User: What kind of surface does this 65-residue minibinder have to cover on FAM136A from Dinophyceae?

Target: MEEEARKFTEKFEQLQSRITKCVLPVEKKMAQCTLDCYKDMSDDKVVHRCAESCQQGYQQISKKIQNELQSLQSSVQSCQQSVIQRLSPKMEEARGNTSAMNAVQTEFEEGARRCLKEAEPQLPQLEARIKKILSQA

Starting binder: MSFLRYQFKLQIVVIFVRIVLLFLKFLEPVKDGDDDDGDDPVDPLKRRIKSLLEIVVKLLKSMLS

A model of the two together, with the target as the first chain:
């Protein structure tokens, strides 16, 4: 379980690194737009409305990316719930029996490990969808 | 500006926290506080929970730096 969690975390962090590089041009455009709003500071309400307008496009992109990340989390959560539904009756039957309880807990760990393994092939598809969102920015 | 880095790490933290919570559900019925005979079937699960929590802590520290 620990090794599988470490491998998934490494792959996800590598995906994050690649996406962050693709996000930098979008973040630069938003920052430059915002900075330009401060060229005339005579009216603070005008500056703040200008800056808010610059950020709206970025906020929509951020929401789309957040939704994609949440779809991965939901997929793993659904897998985890299936493991629980399958093993809960076996856990009740194993109560009070050390050998049976060890076996059920081993099956649970294997189920949790499998959920992470099934999430790994979703990472390239997730990356492609996020890059498409960023390319249309 | 670093909002997306924060969001990525937060999602992975949520995944591991949910795994920890599921492991805790399997520990719940054995807590009656009576004894600890050393062959407790819960010990391997506790070790896995500890390992997952260490990953979560590492991710949280990375978000703060």

Expert: An almost entirely helical one, where hydrophobic side chains lie among many glutamines and glutamates. Every structure and binding effect here is computed, and none is measured. The starting binder, two helices joined by an acidic loop, has no reliable placement on the target.

User: Does changing binder arginine 18 to tyrosine, phenylalanine 23 to threonine and phenylalanine 26 to tyrosine undermine binding?

Expert: Yes, it undermines predicted binding. The first helix loses a positive charge and gains hydroxyl groups. Neither version docks convincingly, so contacts cannot explain the decline.

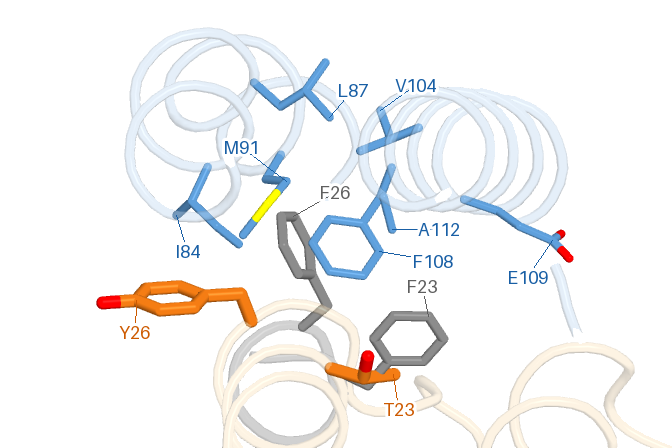
Phenylalanine 26 to tyrosine and phenylalanine 23 to threonine, with old side chains gray, new ones orange, and target residues including Met91 and Phe108 blue. Dashes in these pictures mark polar contacts in a single prediction; the discussion ignores those that don't recur across predictions.

User: Would glycine 38 to glutamate make it bind any differently?

Expert: No, essentially no differently in the prediction. The already acidic loop gains another negative charge, and the placement stays uncertain.

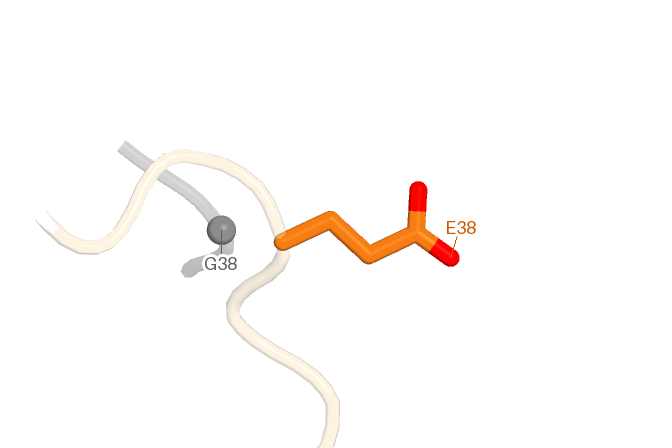
Glycine 38 to glutamate, with no target residue near enough to draw.

User: Would proline 41 to glutamate with valine 42 to isoleucine be worth keeping?

Expert: Not especially; modelled binding barely changes. Both sit at the beginning of the second helix, with no dependable contacts before or after.

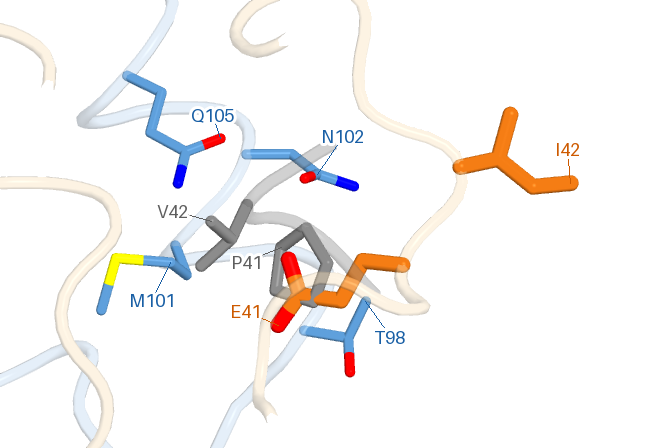
Proline 41 to glutamate and valine 42 to isoleucine, near target Met101, Asn102 and Gln105.

User: What's the effect of arginine 5 to glutamine, glutamine 7 to methionine and leucine 59 to methionine?

Expert: Negative, as computed. These edits span both helices, and without a settled pose the cause is unclear.

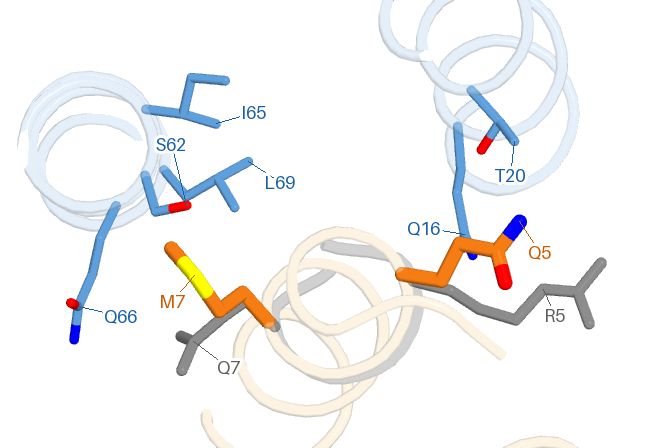
Glutamine 7 to methionine and arginine 5 to glutamine, with target Gln16, Ser62 and Ile65.

User: Is binding preserved in the variant with arginine 5 to phenylalanine, phenylalanine 16 to serine and valine 42 to alanine?

Expert: No, predicted binding is reduced. The first helix gains an aromatic ring in one place and loses one in another, and the binder still finds no definite site.

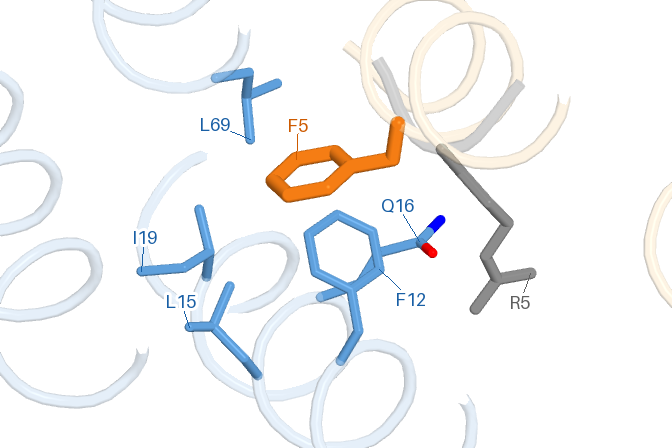
Arginine 5 to phenylalanine near target Phe12, Ile19 and Leu69, with the old binder laid onto the new pose.

User: Before I order phenylalanine 3 to valine with phenylalanine 16 to aspartate, do they hurt binding?

Expert: Yes, binding is expected to suffer. Stripping aromatic surface from the first helix may matter, but no trustworthy contacts support that inference.

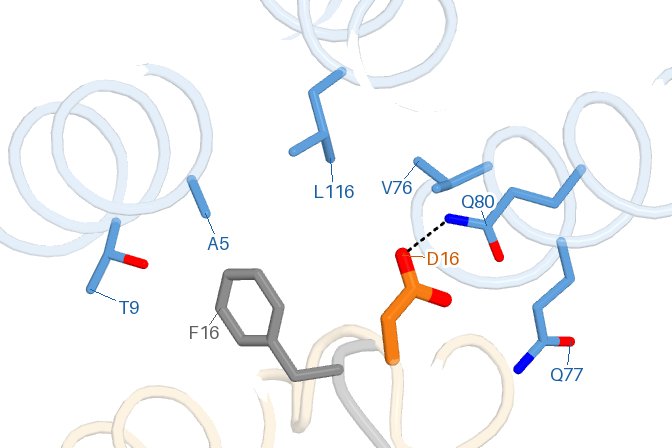
Phenylalanine 16 to aspartate, with target Ala5, Thr9 and Leu116.

User: Do phenylalanine 8 to glutamine, leucine 22 to tyrosine and aspartate 39 to leucine undermine binding?

Expert: Yes, they undermine it in the model. The first helix becomes more polar and the loop less acidic, while the interface remains unresolved.

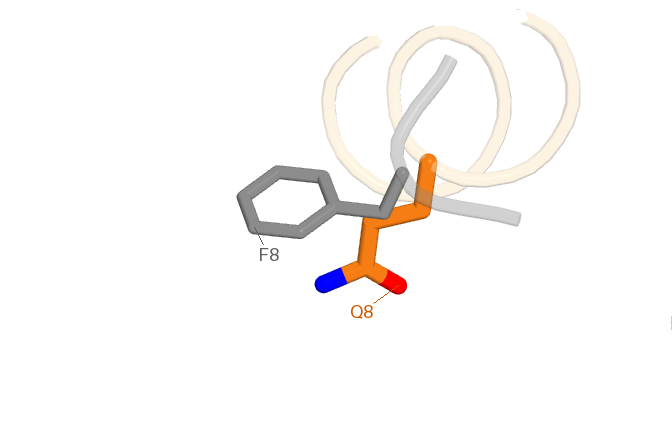
Phenylalanine 8 to glutamine, with the old binder overlaid on the new pose and no target residue within drawing range.

User: Would lysine 25 to phenylalanine alone make a difference?

Expert: Yes, this variant is predicted to bind more weakly. It has no clear pose either, but the result suggests that simply making the first helix greasier is not enough.

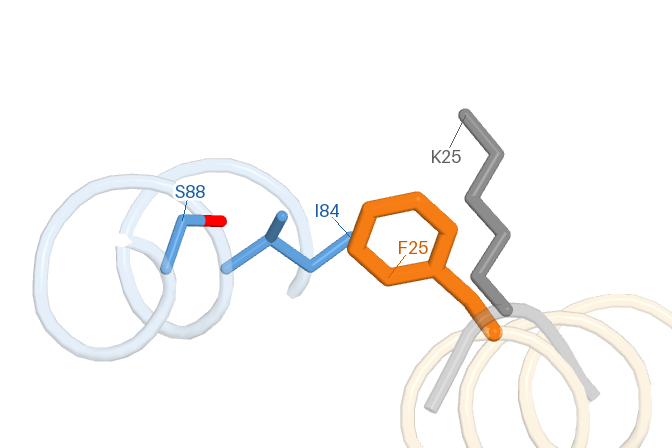
Lysine 25 to phenylalanine, beside target Ile84 and Ser88.

User: If I adopt glutamine 7 to valine, lysine 9 to serine and phenylalanine 26 to tryptophan, are they worth keeping?

Expert: No, computed binding declines. Valine and serine generally favor helices less than the residues they replace, though the docking is too uncertain to supply a reason. The starting binder remains the best design so far.

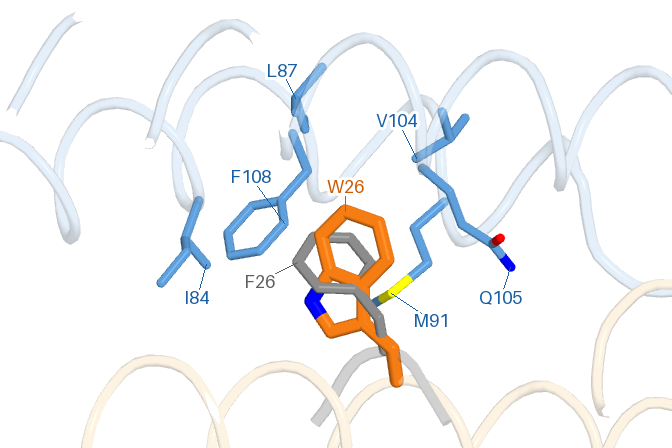
Phenylalanine 26 to tryptophan, with target Met91, Val104 and Phe108.

User: What's the effect of leucine 22 to aspartate with proline 29 to tryptophan?

Expert: Positive, and the predicted gain is large. The binder now takes a well-defined position, with its Trp29 against target Met91, Ala94, Met101 and Val104, and its Asp22 against target Ile84.

Tryptophan's broad ring suits that hydrophobic patch, and removing proline may also steady the first helix. Aspartate is a less obvious partner for isoleucine, but the edits arrive together, so neither gets sole credit. Both carry forward in the best design so far.

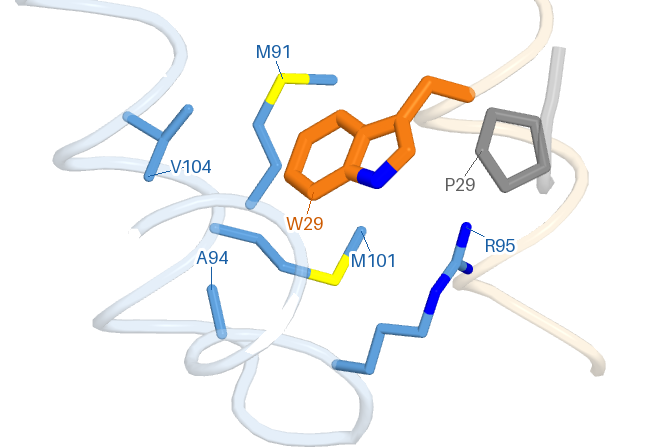
Proline 29 to tryptophan, among target Met91, Ala94, Met101 and Val104.

User: Is binding preserved with isoleucine 12 to glutamine and phenylalanine 16 to alanine?

Expert: No, predicted binding is greatly reduced. On the first helix, binder Ile12 rests against target Phe8, Thr9 and Phe12, and binder Phe16 against target Ala5 and Leu116. With one made polar and the other shortened, the defined pose disappears. At least one probably serves as a hydrophobic anchor.

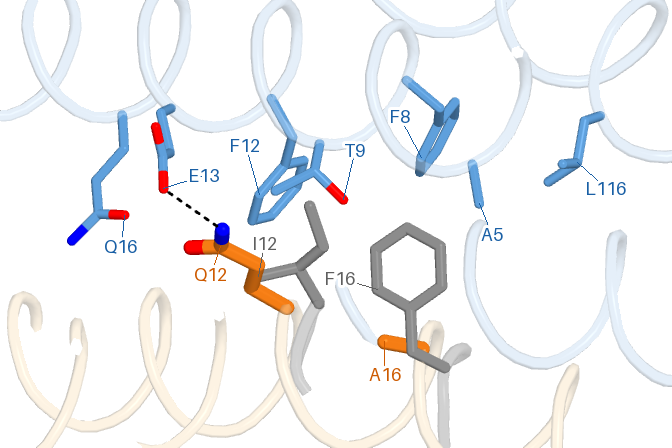
Isoleucine 12 to glutamine and phenylalanine 16 to alanine, with target Phe8, Phe12 and Leu116.

User: Before leucine 4 to glutamine, arginine 18 to leucine and phenylalanine 23 to arginine go on the order sheet, do they hurt?

Expert: Yes, modelled binding suffers badly. Binder Gln4 keeps target Val23 but trades Ser62 and Ile65 for a hydrogen bond to Tyr58. Binder Leu18 keeps target Gln77 and adds Gln73. Binder Arg23 keeps target Phe108, loses Ala112, reaches Met1 and forms a salt bridge with Glu109.

Between these sites, binder Val14, Ile15 and Phe16 lose their respective contacts with target Gln73, Phe8 and Leu116. The new polar bonds apparently cannot repay the lost packing along the first helix.

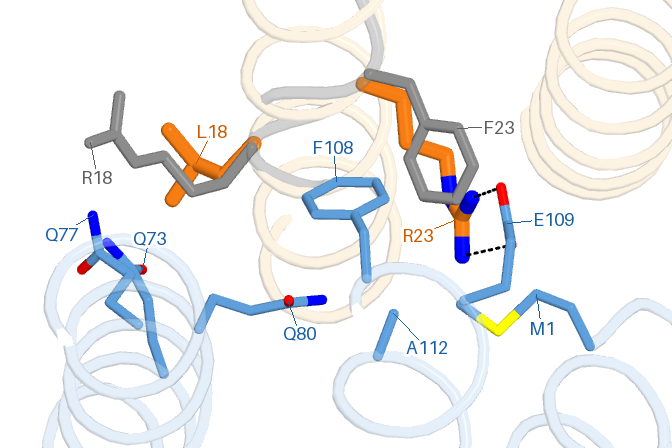
Phenylalanine 23 to arginine and arginine 18 to leucine, with target Gln77, Phe108 and Glu109.

User: Do phenylalanine 3 to threonine and aspartate 32 to glutamine undermine what the best design so far does well?

Expert: No, the variant keeps pace in the prediction. Binder Phe3 only grazes target Ser62, and threonine makes no lasting contact. Binder residue 32 brushes target Arg95 either way. Little seems at stake at these ends of the first helix, and neither edit is kept.

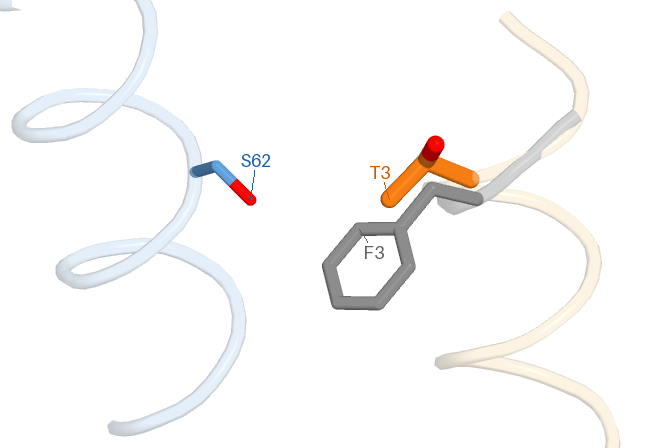
Phenylalanine 3 to threonine, beside target Ser62.

User: Would methionine 1 to tyrosine, proline 41 to histidine and arginine 47 to tyrosine leave it binding differently?

Expert: Yes, more weakly, as modelled. Where contact was faint, binder Tyr1 now lies against target Glu27 and Met30, and binder His41 makes a backbone hydrogen bond with target Gln105. Binder residue 47 still just skims target Glu2. However, binder Gln11, Arg18 and Phe23 lose target Gln70, Gln77 and Glu109 respectively, so gains at the edges may come at the center's expense.

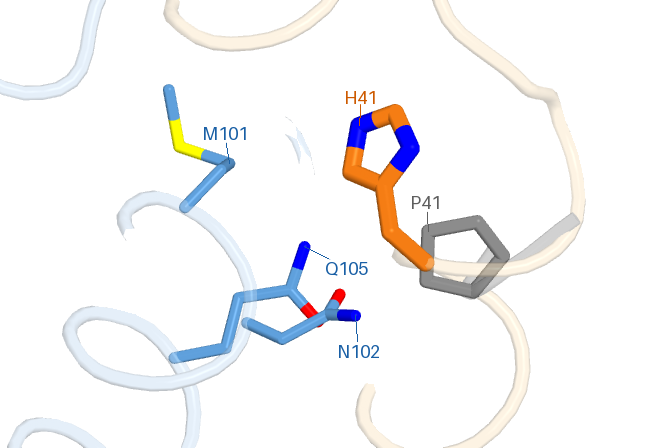
Proline 41 to histidine, with target Met101, Asn102 and Gln105.

User: Would aspartate 22 to glutamate, arginine 47 to lysine and isoleucine 55 to proline be worth adopting?

Expert: No, predicted binding declines sharply. Beforehand, binder Asp22 meets target Ile84, binder Ile55 meets target Ala5, and binder Arg47 hardly reaches target Glu2. Afterwards there is no credible pose. Proline lacks the backbone hydrogen needed within the second helix, making it the likeliest cause, although the milder edits cannot be cleared.

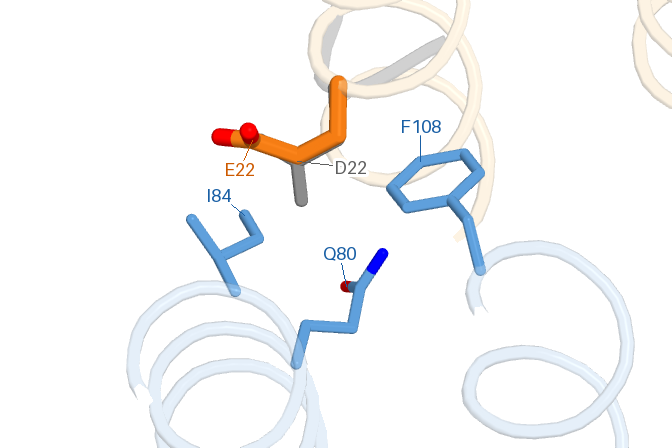
Aspartate 22 to glutamate, with target Gln80, Ile84 and Phe108.

User: What does glycine 38 to glutamate do on the best design so far?

Expert: Neutral, by prediction. The loop glycine has no persistent target contact, and glutamate only brushes target Thr98, probably too lightly to matter. This variant is set aside.

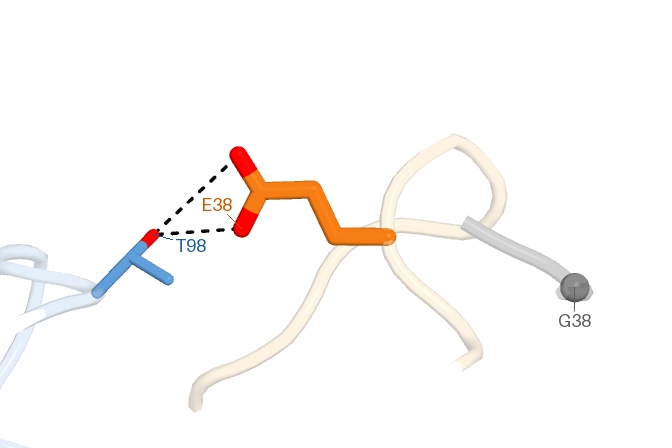
Glycine 38 to glutamate near target Thr98, with the old binder superimposed on the new pose.

User: Is binding preserved in the proline 44 to serine variant?

Expert: Preserved and improved, in the model. Proline lightly touches target Gln105, while serine also grazes Glu109. Binder Leu45 now settles against target Glu109, as binder Phe23 leaves it and binder Gln11 leaves target Gln70. A small polar residue in place of a rigid ring may let the second helix seat better. This edit carries forward.

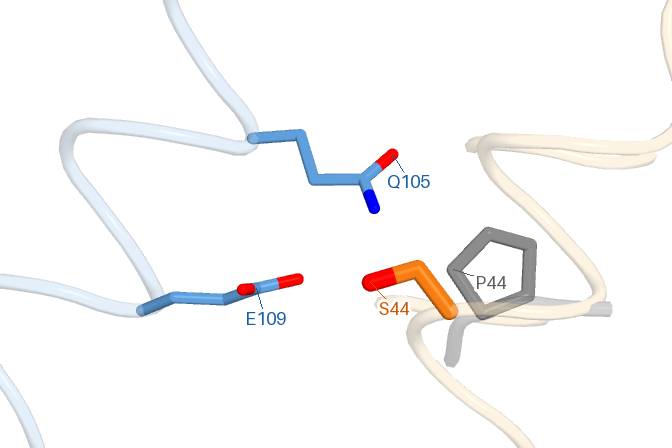
Proline 44 to serine, beside target Gln105 and Glu109.

User: Before I order leucine 4 to isoleucine, glycine 38 to glutamate and arginine 48 to isoleucine, do they hurt binding?

Expert: No, they are actually predicted to help, and all three are kept. Binder Ile4 retains target Val23 and Ile65 while losing Ser62, and binder residue 38 has no stable contact either way. On the second helix, Ile48 gives up arginine's salt bridges to target Glu2 and Glu109, but lies against target Met1 and Glu109.

Isoleucine may suit methionine and the nonpolar stem of glutamate. Still, the contacts do not clearly explain the gain, and no single edit can be credited.

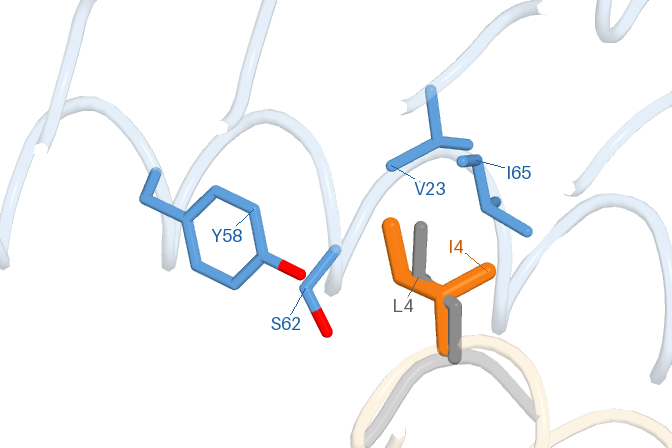
Leucine 4 to isoleucine, with target Val23, Tyr58, Ser62 and Ile65.

User: Which design comes out best overall, and what does this target want?

Expert: The best combines leucine 4 to isoleucine, leucine 22 to aspartate, proline 29 to tryptophan, glycine 38 to glutamate, proline 44 to serine and arginine 48 to isoleucine. It is predicted to bind far better than the start, with a confidently modelled interface.

Final binder: MSFIRYQFKLQIVVIFVRIVLDFLKFLEWVKDGDDDDEDDPVDSLKRIIKSLLEIVVKLLKSMLS

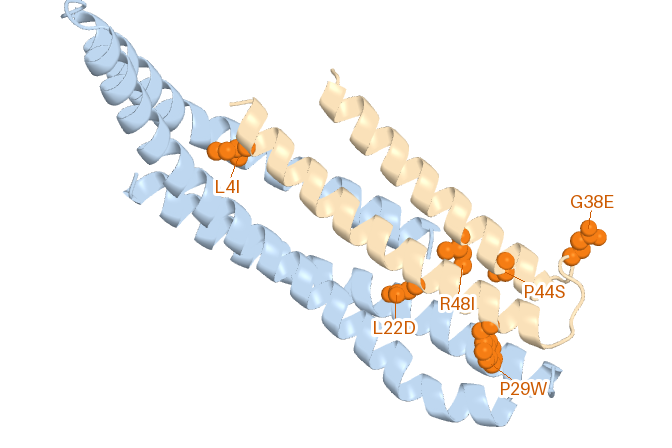
The whole final complex, with the target pale blue, the binder pale orange and side chains that differ from the start as orange spheres.

The predictions favor a long hydrophobic face on the binder's first helix. Binder Ile4 and Phe8 cover the target around Ile19, Val23 and Ile65, while binder Ile12, Ile15, Phe16 and Ile19 cover target Phe8, Phe12 and Leu116. Further along, aromatic side chains fit: binder Phe23 and Phe26 on target Phe108, and binder Trp29 among target Met91, Met101 and Val104. The support for that tryptophan is shared with binder Asp22.

Polar partners line this face. Binder Gln7 and Gln11 hydrogen-bond to target Ser62 and Gln73, and binder Lys9 forms a salt bridge with target Glu13. On the second helix, the predictions favor a small Ser44, which hydrogen-bonds to target Glu109 in the final model, alongside aliphatic binder residues Leu45, Ile48, Leu52 and Ile55.

They disfavor combinations that strip hydrophobic bulk from binder positions 12 and 16, make 4 and 23 polar, or put proline at 55, though none of those edits is isolated. Added hydrogen bonds or salt bridges appear to be a poor trade when the central packing loosens.